Scientist: The target is a bacterial putative pre-16S rRNA nuclease: MARLLGVDFGERRVGLALSDPTGTIARPLPTLKRRRGKRPPVAPVARLAEEHDVEEIVVGLPLTLEGEDSDWTREVRDFGEKLAERTGRPVAFQDERMTSVRAERAVRSLGLPKQKREEKERIDAAAAVLILQAYLDSRAT

The starting nanobody, numbered sequentially along its chain, is: QLQLVESGGGLVQAGGSMRLSCAASRNVRIYRIGWHRQAPGKQRELVAKIYLRRIDYADSVKGRFTISRDNTKNTVYLQMNSLKVEDTAVYYCAAYSTASQKEYWGQGTQVTVSS

This is the structural model for those sequences.
Amino acid sequence: MARLLGVDFGERRVGLALSDPTGTIARPLPTLKRRRGKRPPVAPVARLAEEHDVEEIVVGLPLTLEGEDSDWTREVRDFGEKLAERTGRPVAFQDERMTSVRAERAVRSLGLPKQKREEKERIDAAAAVLILQAYLDSRAT
Amino acid sequence: QLQLVESGGGLVQAGGSMRLSCAASRNVRIYRIGWHRQAPGKQRELVAKIYLRRIDYADSVKGRFTISRDNTKNTVYLQMNSLKVEDTAVYYCAAYSTASQKEYWGQGTQVTVSS
């Protein structure tokens, strides 16, 4: 039995999700905030992976609609590589071209009051869950 | 860069056993690692692969071959039992990094099964 950690690596925030011990269902974890222009938060994410004894880390990969790398995509890949080296755990990328849209729709469909900061945090958490859940579902095949 | 070095190949009689080793220069735990083989005049084919707790075998070797991983020695093994002449091939260790999306290949080791 082993947990997986899902990561939505954003410019301002890092969305996080954790699977159950059987690696079947993803749930949200608190979002990490980033400081503008500072180093990617490899250490905080690595500490979460160690704390929960995860066996694999799943990072959302923001490809262009054509399925190609942008400058941001390359930065996300670099983050994942550093995370693998830091934790000694495998890092996989999950195509997230539609998960951010699905996460936003899911949060807005709840009919909650418009509070910009809380809405963005909920959207980021939902995105990380969708990334991780898609990965969990895909490996069952 | 990841370097893979196979060892353990050689000549063996049909019905015999042999163990191949693949020594990796970096932490094997972070890669999808497997064995492929290429018989003379044939295309290279997957034999076995291991990733975390998932193990997959080619149908032709199920029940006869066992893949295993030793994370402390950074080594992957292929135990081959009940060997057949058709198992004769060059066996390659290959690894795929999901983080970098790169493939790495060893130099290969010859396995020859005589009747």

Colleague: Every structure and outcome here is computed rather than measured.

Scientist: In the first trial, how's binding affected by L52Y+S100R?

Colleague: Negatively, by prediction. CDR2 gains an aromatic ring and CDR3 a positive charge, and either could be responsible. Neither this variant nor the starting design is placed reliably on the target, so contacts can't explain it. The starting design remains the incumbent.

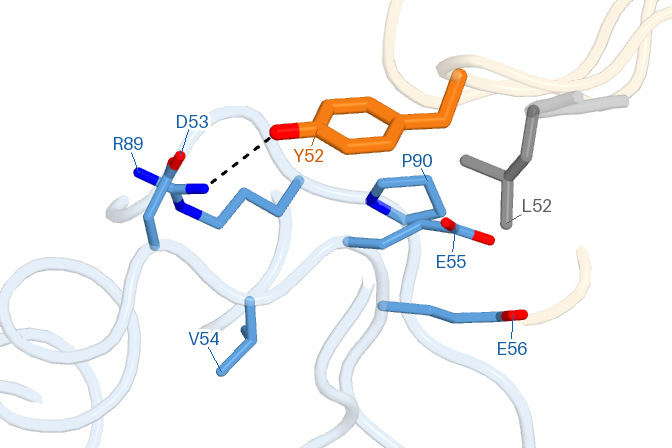
L52Y is shown near target E55, E56 and P90, with the old side chain gray, the new one orange and target residues blue. Here and below, any dashes link polar atoms that lie close in one sampled model; some don't hold up in repeat predictions, and the text doesn't count them.

Scientist: Does the I30W variant bind less or more avidly than the incumbent?

Colleague: Less avidly, the prediction says. A bulky indole replaces a branched side chain in CDR1, but where either meets the target is uncertain.

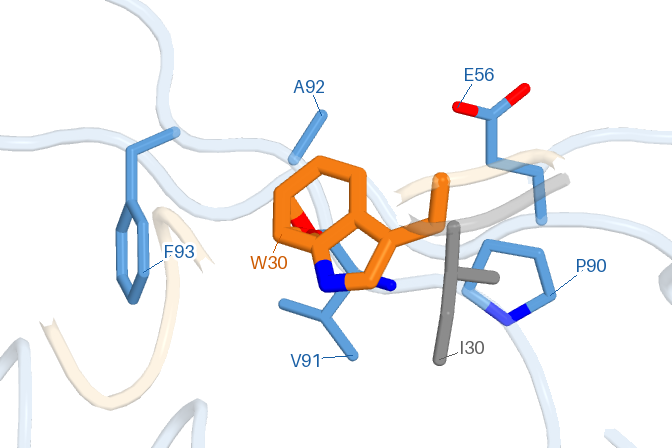
I30W is shown near target P90, V91 and F93, with the old binder laid onto the new pose.

Scientist: Does L52F push affinity up or down?

Colleague: Down, as modelled. Both variants with a ring at this CDR2 position lose ground, which may mean it dislikes bulk, though there is no dependable pose to confirm that.

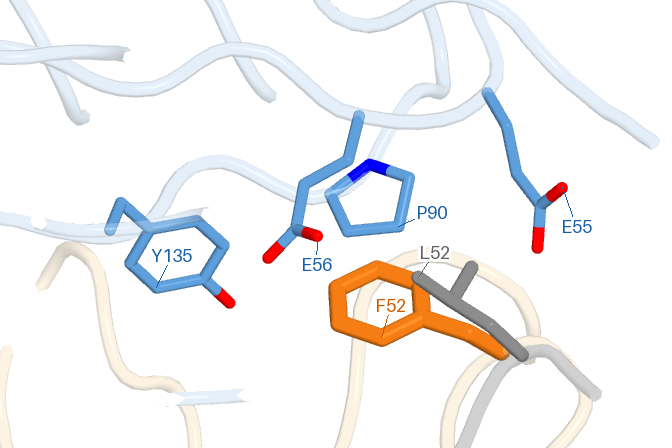
L52F is shown with target E55, E56, P90 and Y135.

Scientist: True or false: R29H+A99R would cost some binding.

Colleague: True, predicted binding is lost. CDR1 gives up an arginine and CDR3 acquires one. Their effects can't be separated, and the docking remains unsettled.

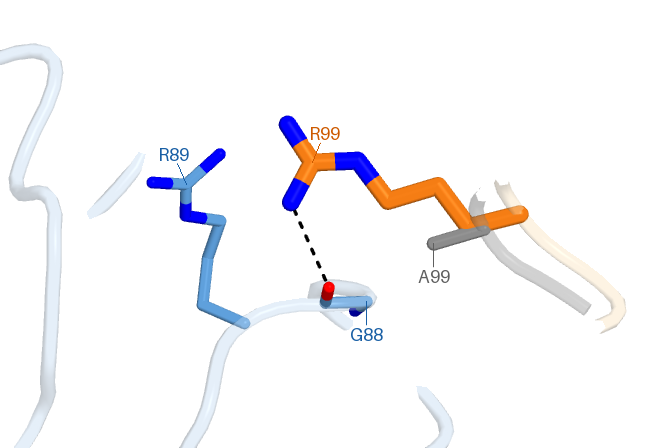
A99R is shown near target G88 and R89, with the old binder laid onto the new pose.

Scientist: Does R53G weaken binding?

Colleague: Yes, it's predicted to. Glycine removes a positive charge from CDR2 and loosens the backbone. Either might matter, but there are no trustworthy contacts to compare.

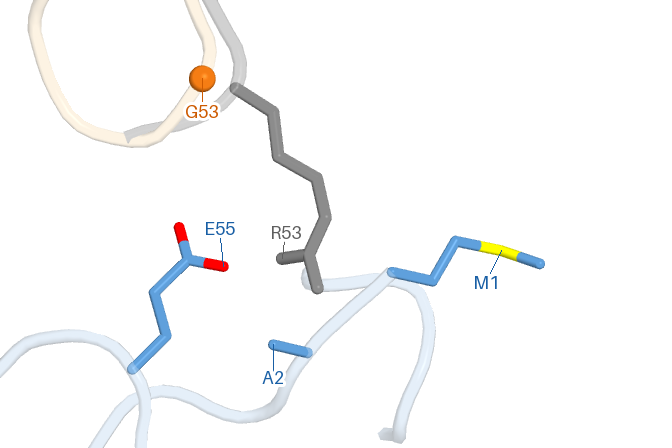
R53G is shown with target M1, A2 and E55.

Scientist: Does Y51H sacrifice binding strength?

Colleague: Yes, computed strength is sacrificed. Histidine puts a smaller, more polar ring in CDR2, though its partners on the target are unclear.

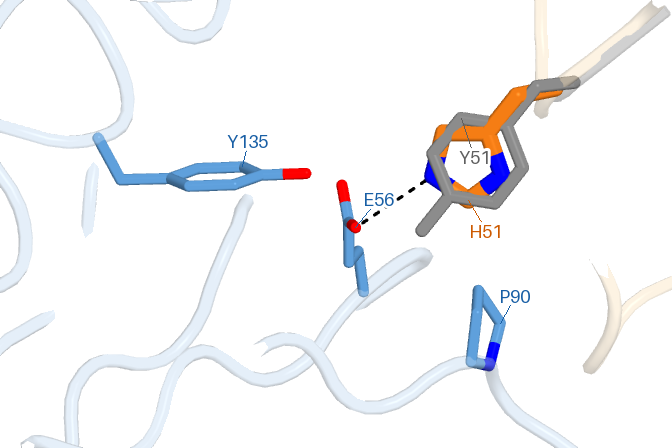
Y51H is shown with target E56, P90 and Y135.

Scientist: How's binding affected by Y31F?

Colleague: It isn't, really, in the prediction. This CDR1 hydroxyl seems dispensable while the pose is uncertain. With no gain, the incumbent stays.

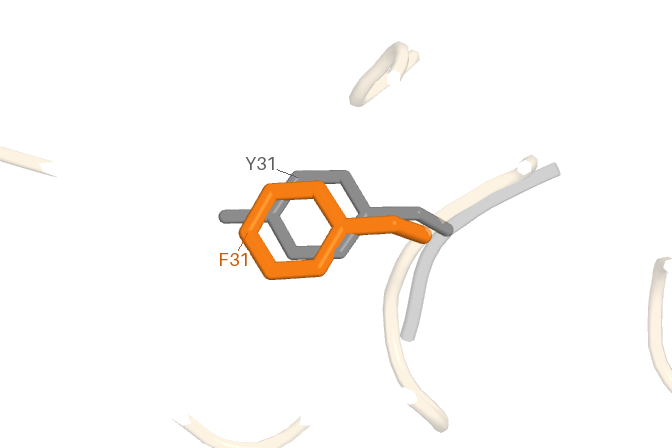
Y31F is shown with no target residue close enough to be drawn.

Scientist: Does the R26K variant bind less or more avidly?

Colleague: About equally avidly, as modelled. Lysine preserves the positive charge in CDR1, which may be enough, but neither version docks convincingly. The incumbent keeps R26.

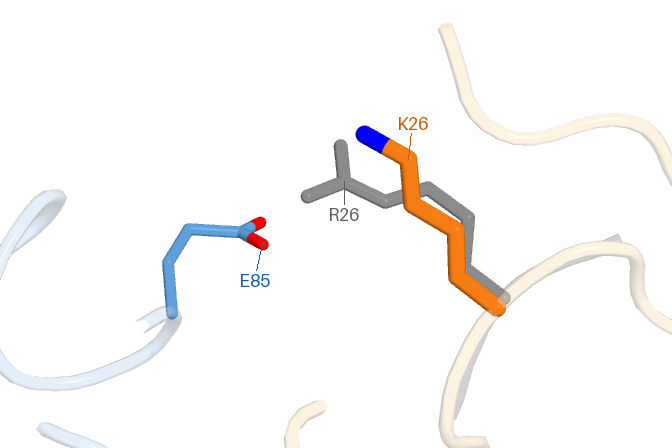
R26K is shown with target E85.

Scientist: Does I30P+A99V push affinity up or down?

Colleague: Down, by prediction. Proline constrains the CDR1 backbone, while valine adds branching in CDR3. With both changed and no reliable pose, I can't assign the loss.

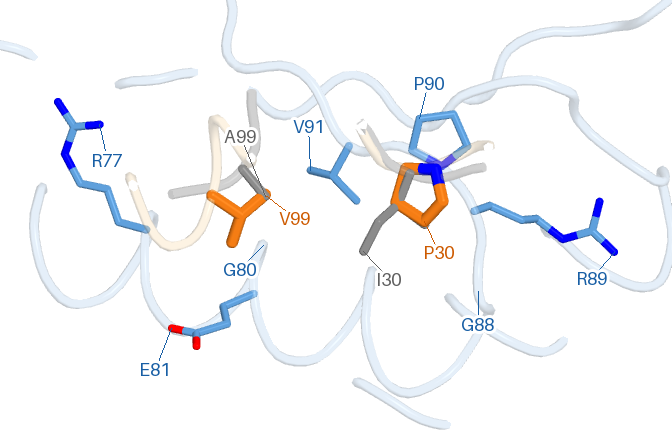
I30P+A99V is shown with target R77, E81, G88 and P90.

Scientist: True or false: T98I would cost some binding.

Colleague: True, modelled binding falls. This CDR3 position trades a hydroxyl for more hydrocarbon. It may prefer a polar residue, although its contacts are unresolved.

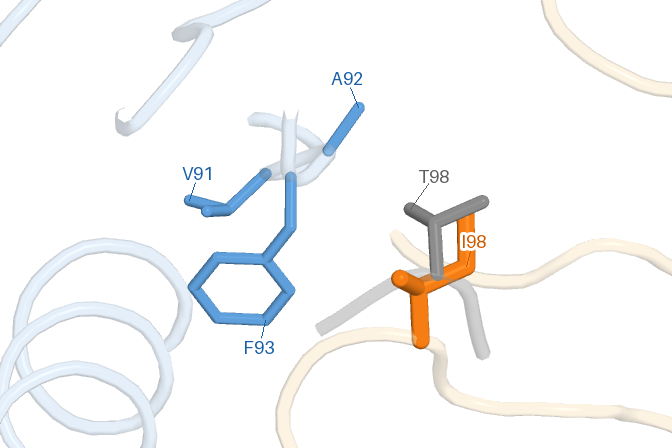
T98I is shown with target V91, A92 and F93.

Scientist: Does A99F weaken binding?

Colleague: No, it's predicted to strengthen it, and the nanobody now takes a well-defined pose. In CDR3, F99 lies against target G80, E81 and A84 on a helix, and V91 and F93 on a strand. The ring plausibly covers a largely nonpolar patch that alanine is too small to fill. The earlier arginine and valine lack that broad surface, though both came with other substitutions. The A99F variant becomes the incumbent.

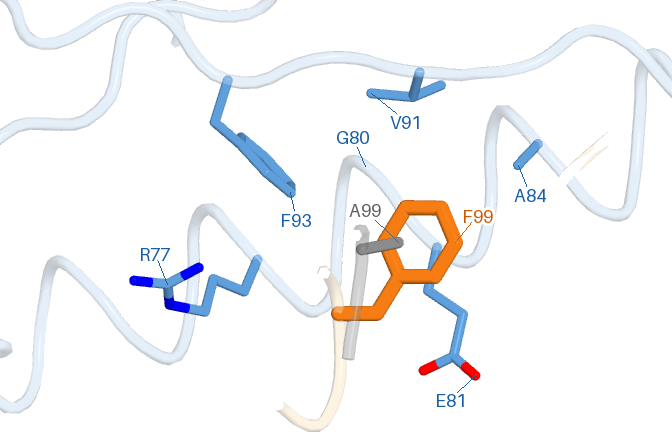
A99F is shown with target G80, E81, A84, V91 and F93, with the old binder laid onto the new pose.

Scientist: Does Y51W sacrifice binding strength?

Colleague: Yes, predicted strength drops sharply. The incumbent's Y51 hydrogen-bonds to target E56 and rests against target P90. With tryptophan, the binder no longer has a reliable placement. Perhaps the larger ring doesn't fit among its present neighbors, whereas the earlier histidine may offer too little reach. The incumbent stays.

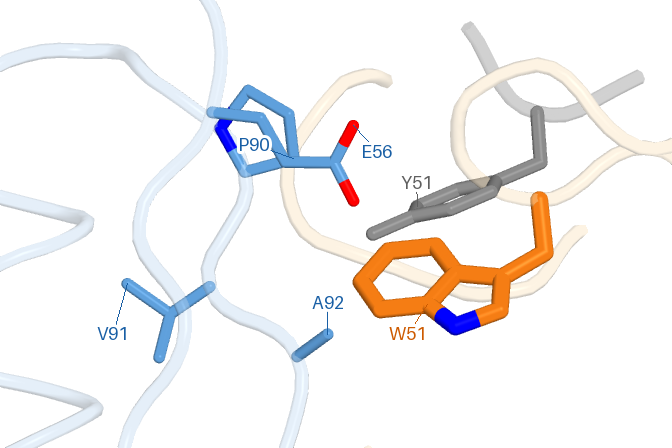
Y51W is shown with target E56, P90, V91 and A92.

Scientist: How's binding affected by Y51W+L52V?

Colleague: Positively, by prediction. Like the tyrosine, W51 hydrogen-bonds to target E56 and touches P90, but it also reaches target V91. V52 keeps leucine's contacts with target E56 and P90 and adds E55. In CDR1, binder R29 gains contact with target R89, while binder I30 leaves target P90.

Since Y51W alone does so badly, the smaller valine probably makes room for the indole. That also fits the losses with rings at position 52, though L52V by itself is untested. Both substitutions join A99F in the incumbent.

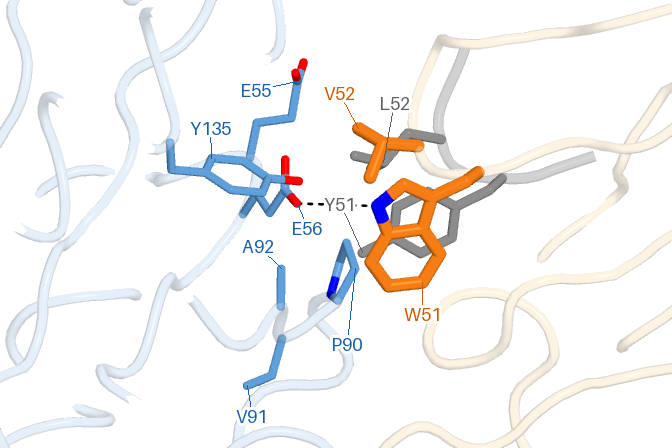
Y51W+L52V is shown with target E55, E56, P90, V91 and Y135.

Scientist: Does the I30V+R32M variant bind less or more avidly?

Colleague: Far less avidly, as modelled. In the incumbent's CDR1, I30 sits against target A84 and R32 only grazes target A92. After trimming one and neutralizing the other, the pose becomes uncertain. Those modest contacts don't explain so large a loss, and either substitution might disturb the loop. Neither is kept.

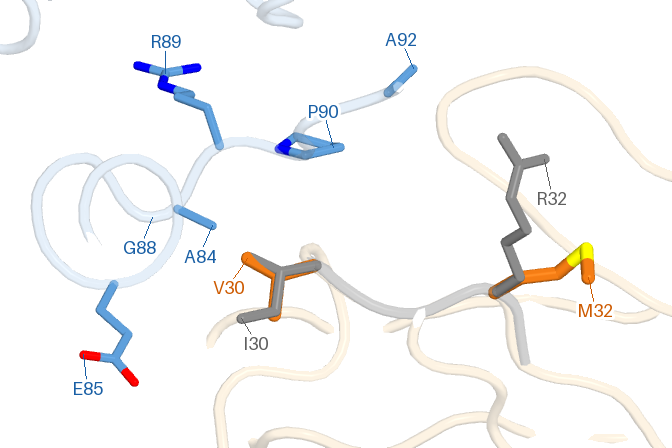
I30V+R32M is shown with target A84, E85, P90 and A92.

Scientist: Does T98D push affinity up or down?

Colleague: Up, and by a large predicted margin. Yet the contacts don't change: threonine and aspartate both make a backbone hydrogen bond with target R77 and lean on target F93. My inference is that a negative charge suits the neighborhood of that arginine, consistent with nonpolar isoleucine faring worse earlier. T98D enters the incumbent.

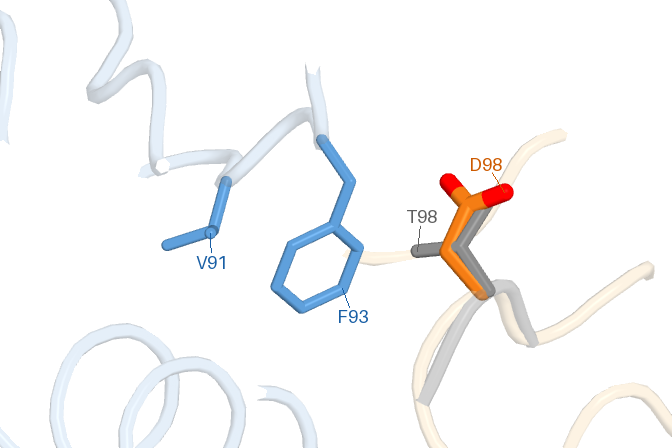
T98D is shown with target V91 and F93.

Scientist: True or false: R54D+F99N would cost some binding.

Colleague: True, much of the predicted binding is lost. N99 still touches target E81 and F93 but gives up G80, A84 and V91. In CDR2, R54 brushes target S138 and R139, whereas D54 brushes only R139. Binder Q101 also loses its hydrogen bond to target D69, while binder I30 picks up target G88 and R89. Losing the ring's packing is a plausible cause, but this trial can't separate it from the charge reversal. The incumbent stays.

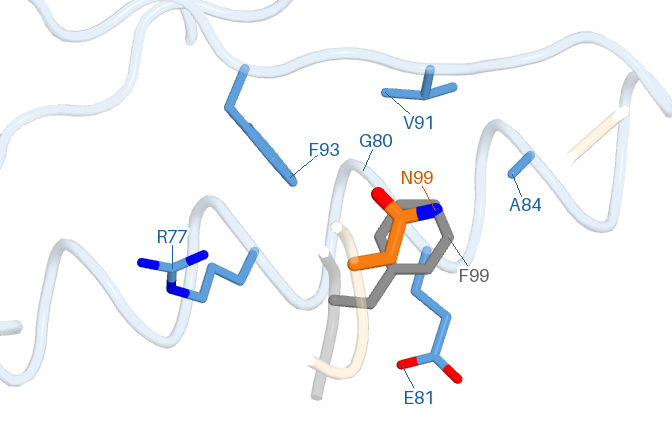
F99N is shown with target G80, E81, A84, V91 and F93.

Scientist: Which design is best overall?

Colleague: The one carrying Y51W+L52V+T98D+A99F, which has a confidently modelled interface and is predicted to bind far better than the start: QLQLVESGGGLVQAGGSMRLSCAASRNVRIYRIGWHRQAPGKQRELVAKIWVRRIDYADSVKGRFTISRDNTKNTVYLQMNSLKVEDTAVYYCAAYSDFSQKEYWGQGTQVTVSS

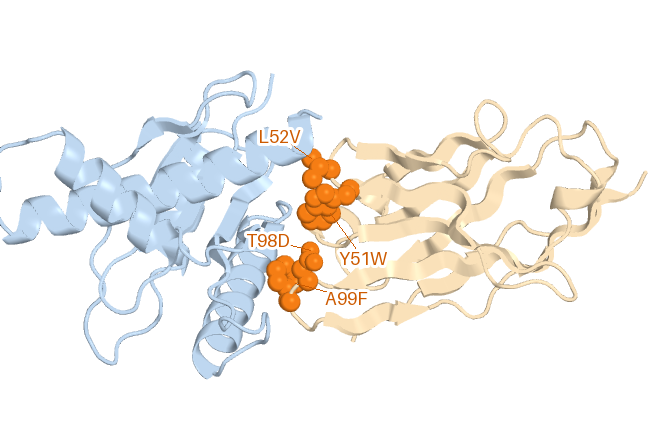
The whole final complex is shown with the target pale blue, the binder pale orange and the side chains that differ from the start as orange spheres.

Scientist: What does this target want from a binder?

Colleague: The predictions favor aromatic packing around the target's V91 to F93 strand, bordered by polar contacts. In CDR3, that means phenylalanine at 99, bridging helix and strand, and aspartate at 98 near target R77. Binder Q101 adds hydrogen bonds to target D69 and R77.

In CDR2, they favor tryptophan at 51 paired with a small valine at 52. In the final model, the indole covers target P90, V91 and A92 and hydrogen-bonds to target E56 and Y135.

Around these, binder R53 and R26 form salt bridges with target E55 and E85, respectively. Binder N27 and R29 hydrogen-bond to the backbone of target G88, and binder I30 supplies nonpolar contact with target A84.

The predictions disfavor a ring at binder position 52, tryptophan at 51 beside leucine, histidine at 51, tryptophan at 30, glycine at 53 and isoleucine at 98. Changing I30 and R32 together, or R54 and F99 together, also looks costly, although the share of each substitution is unknown.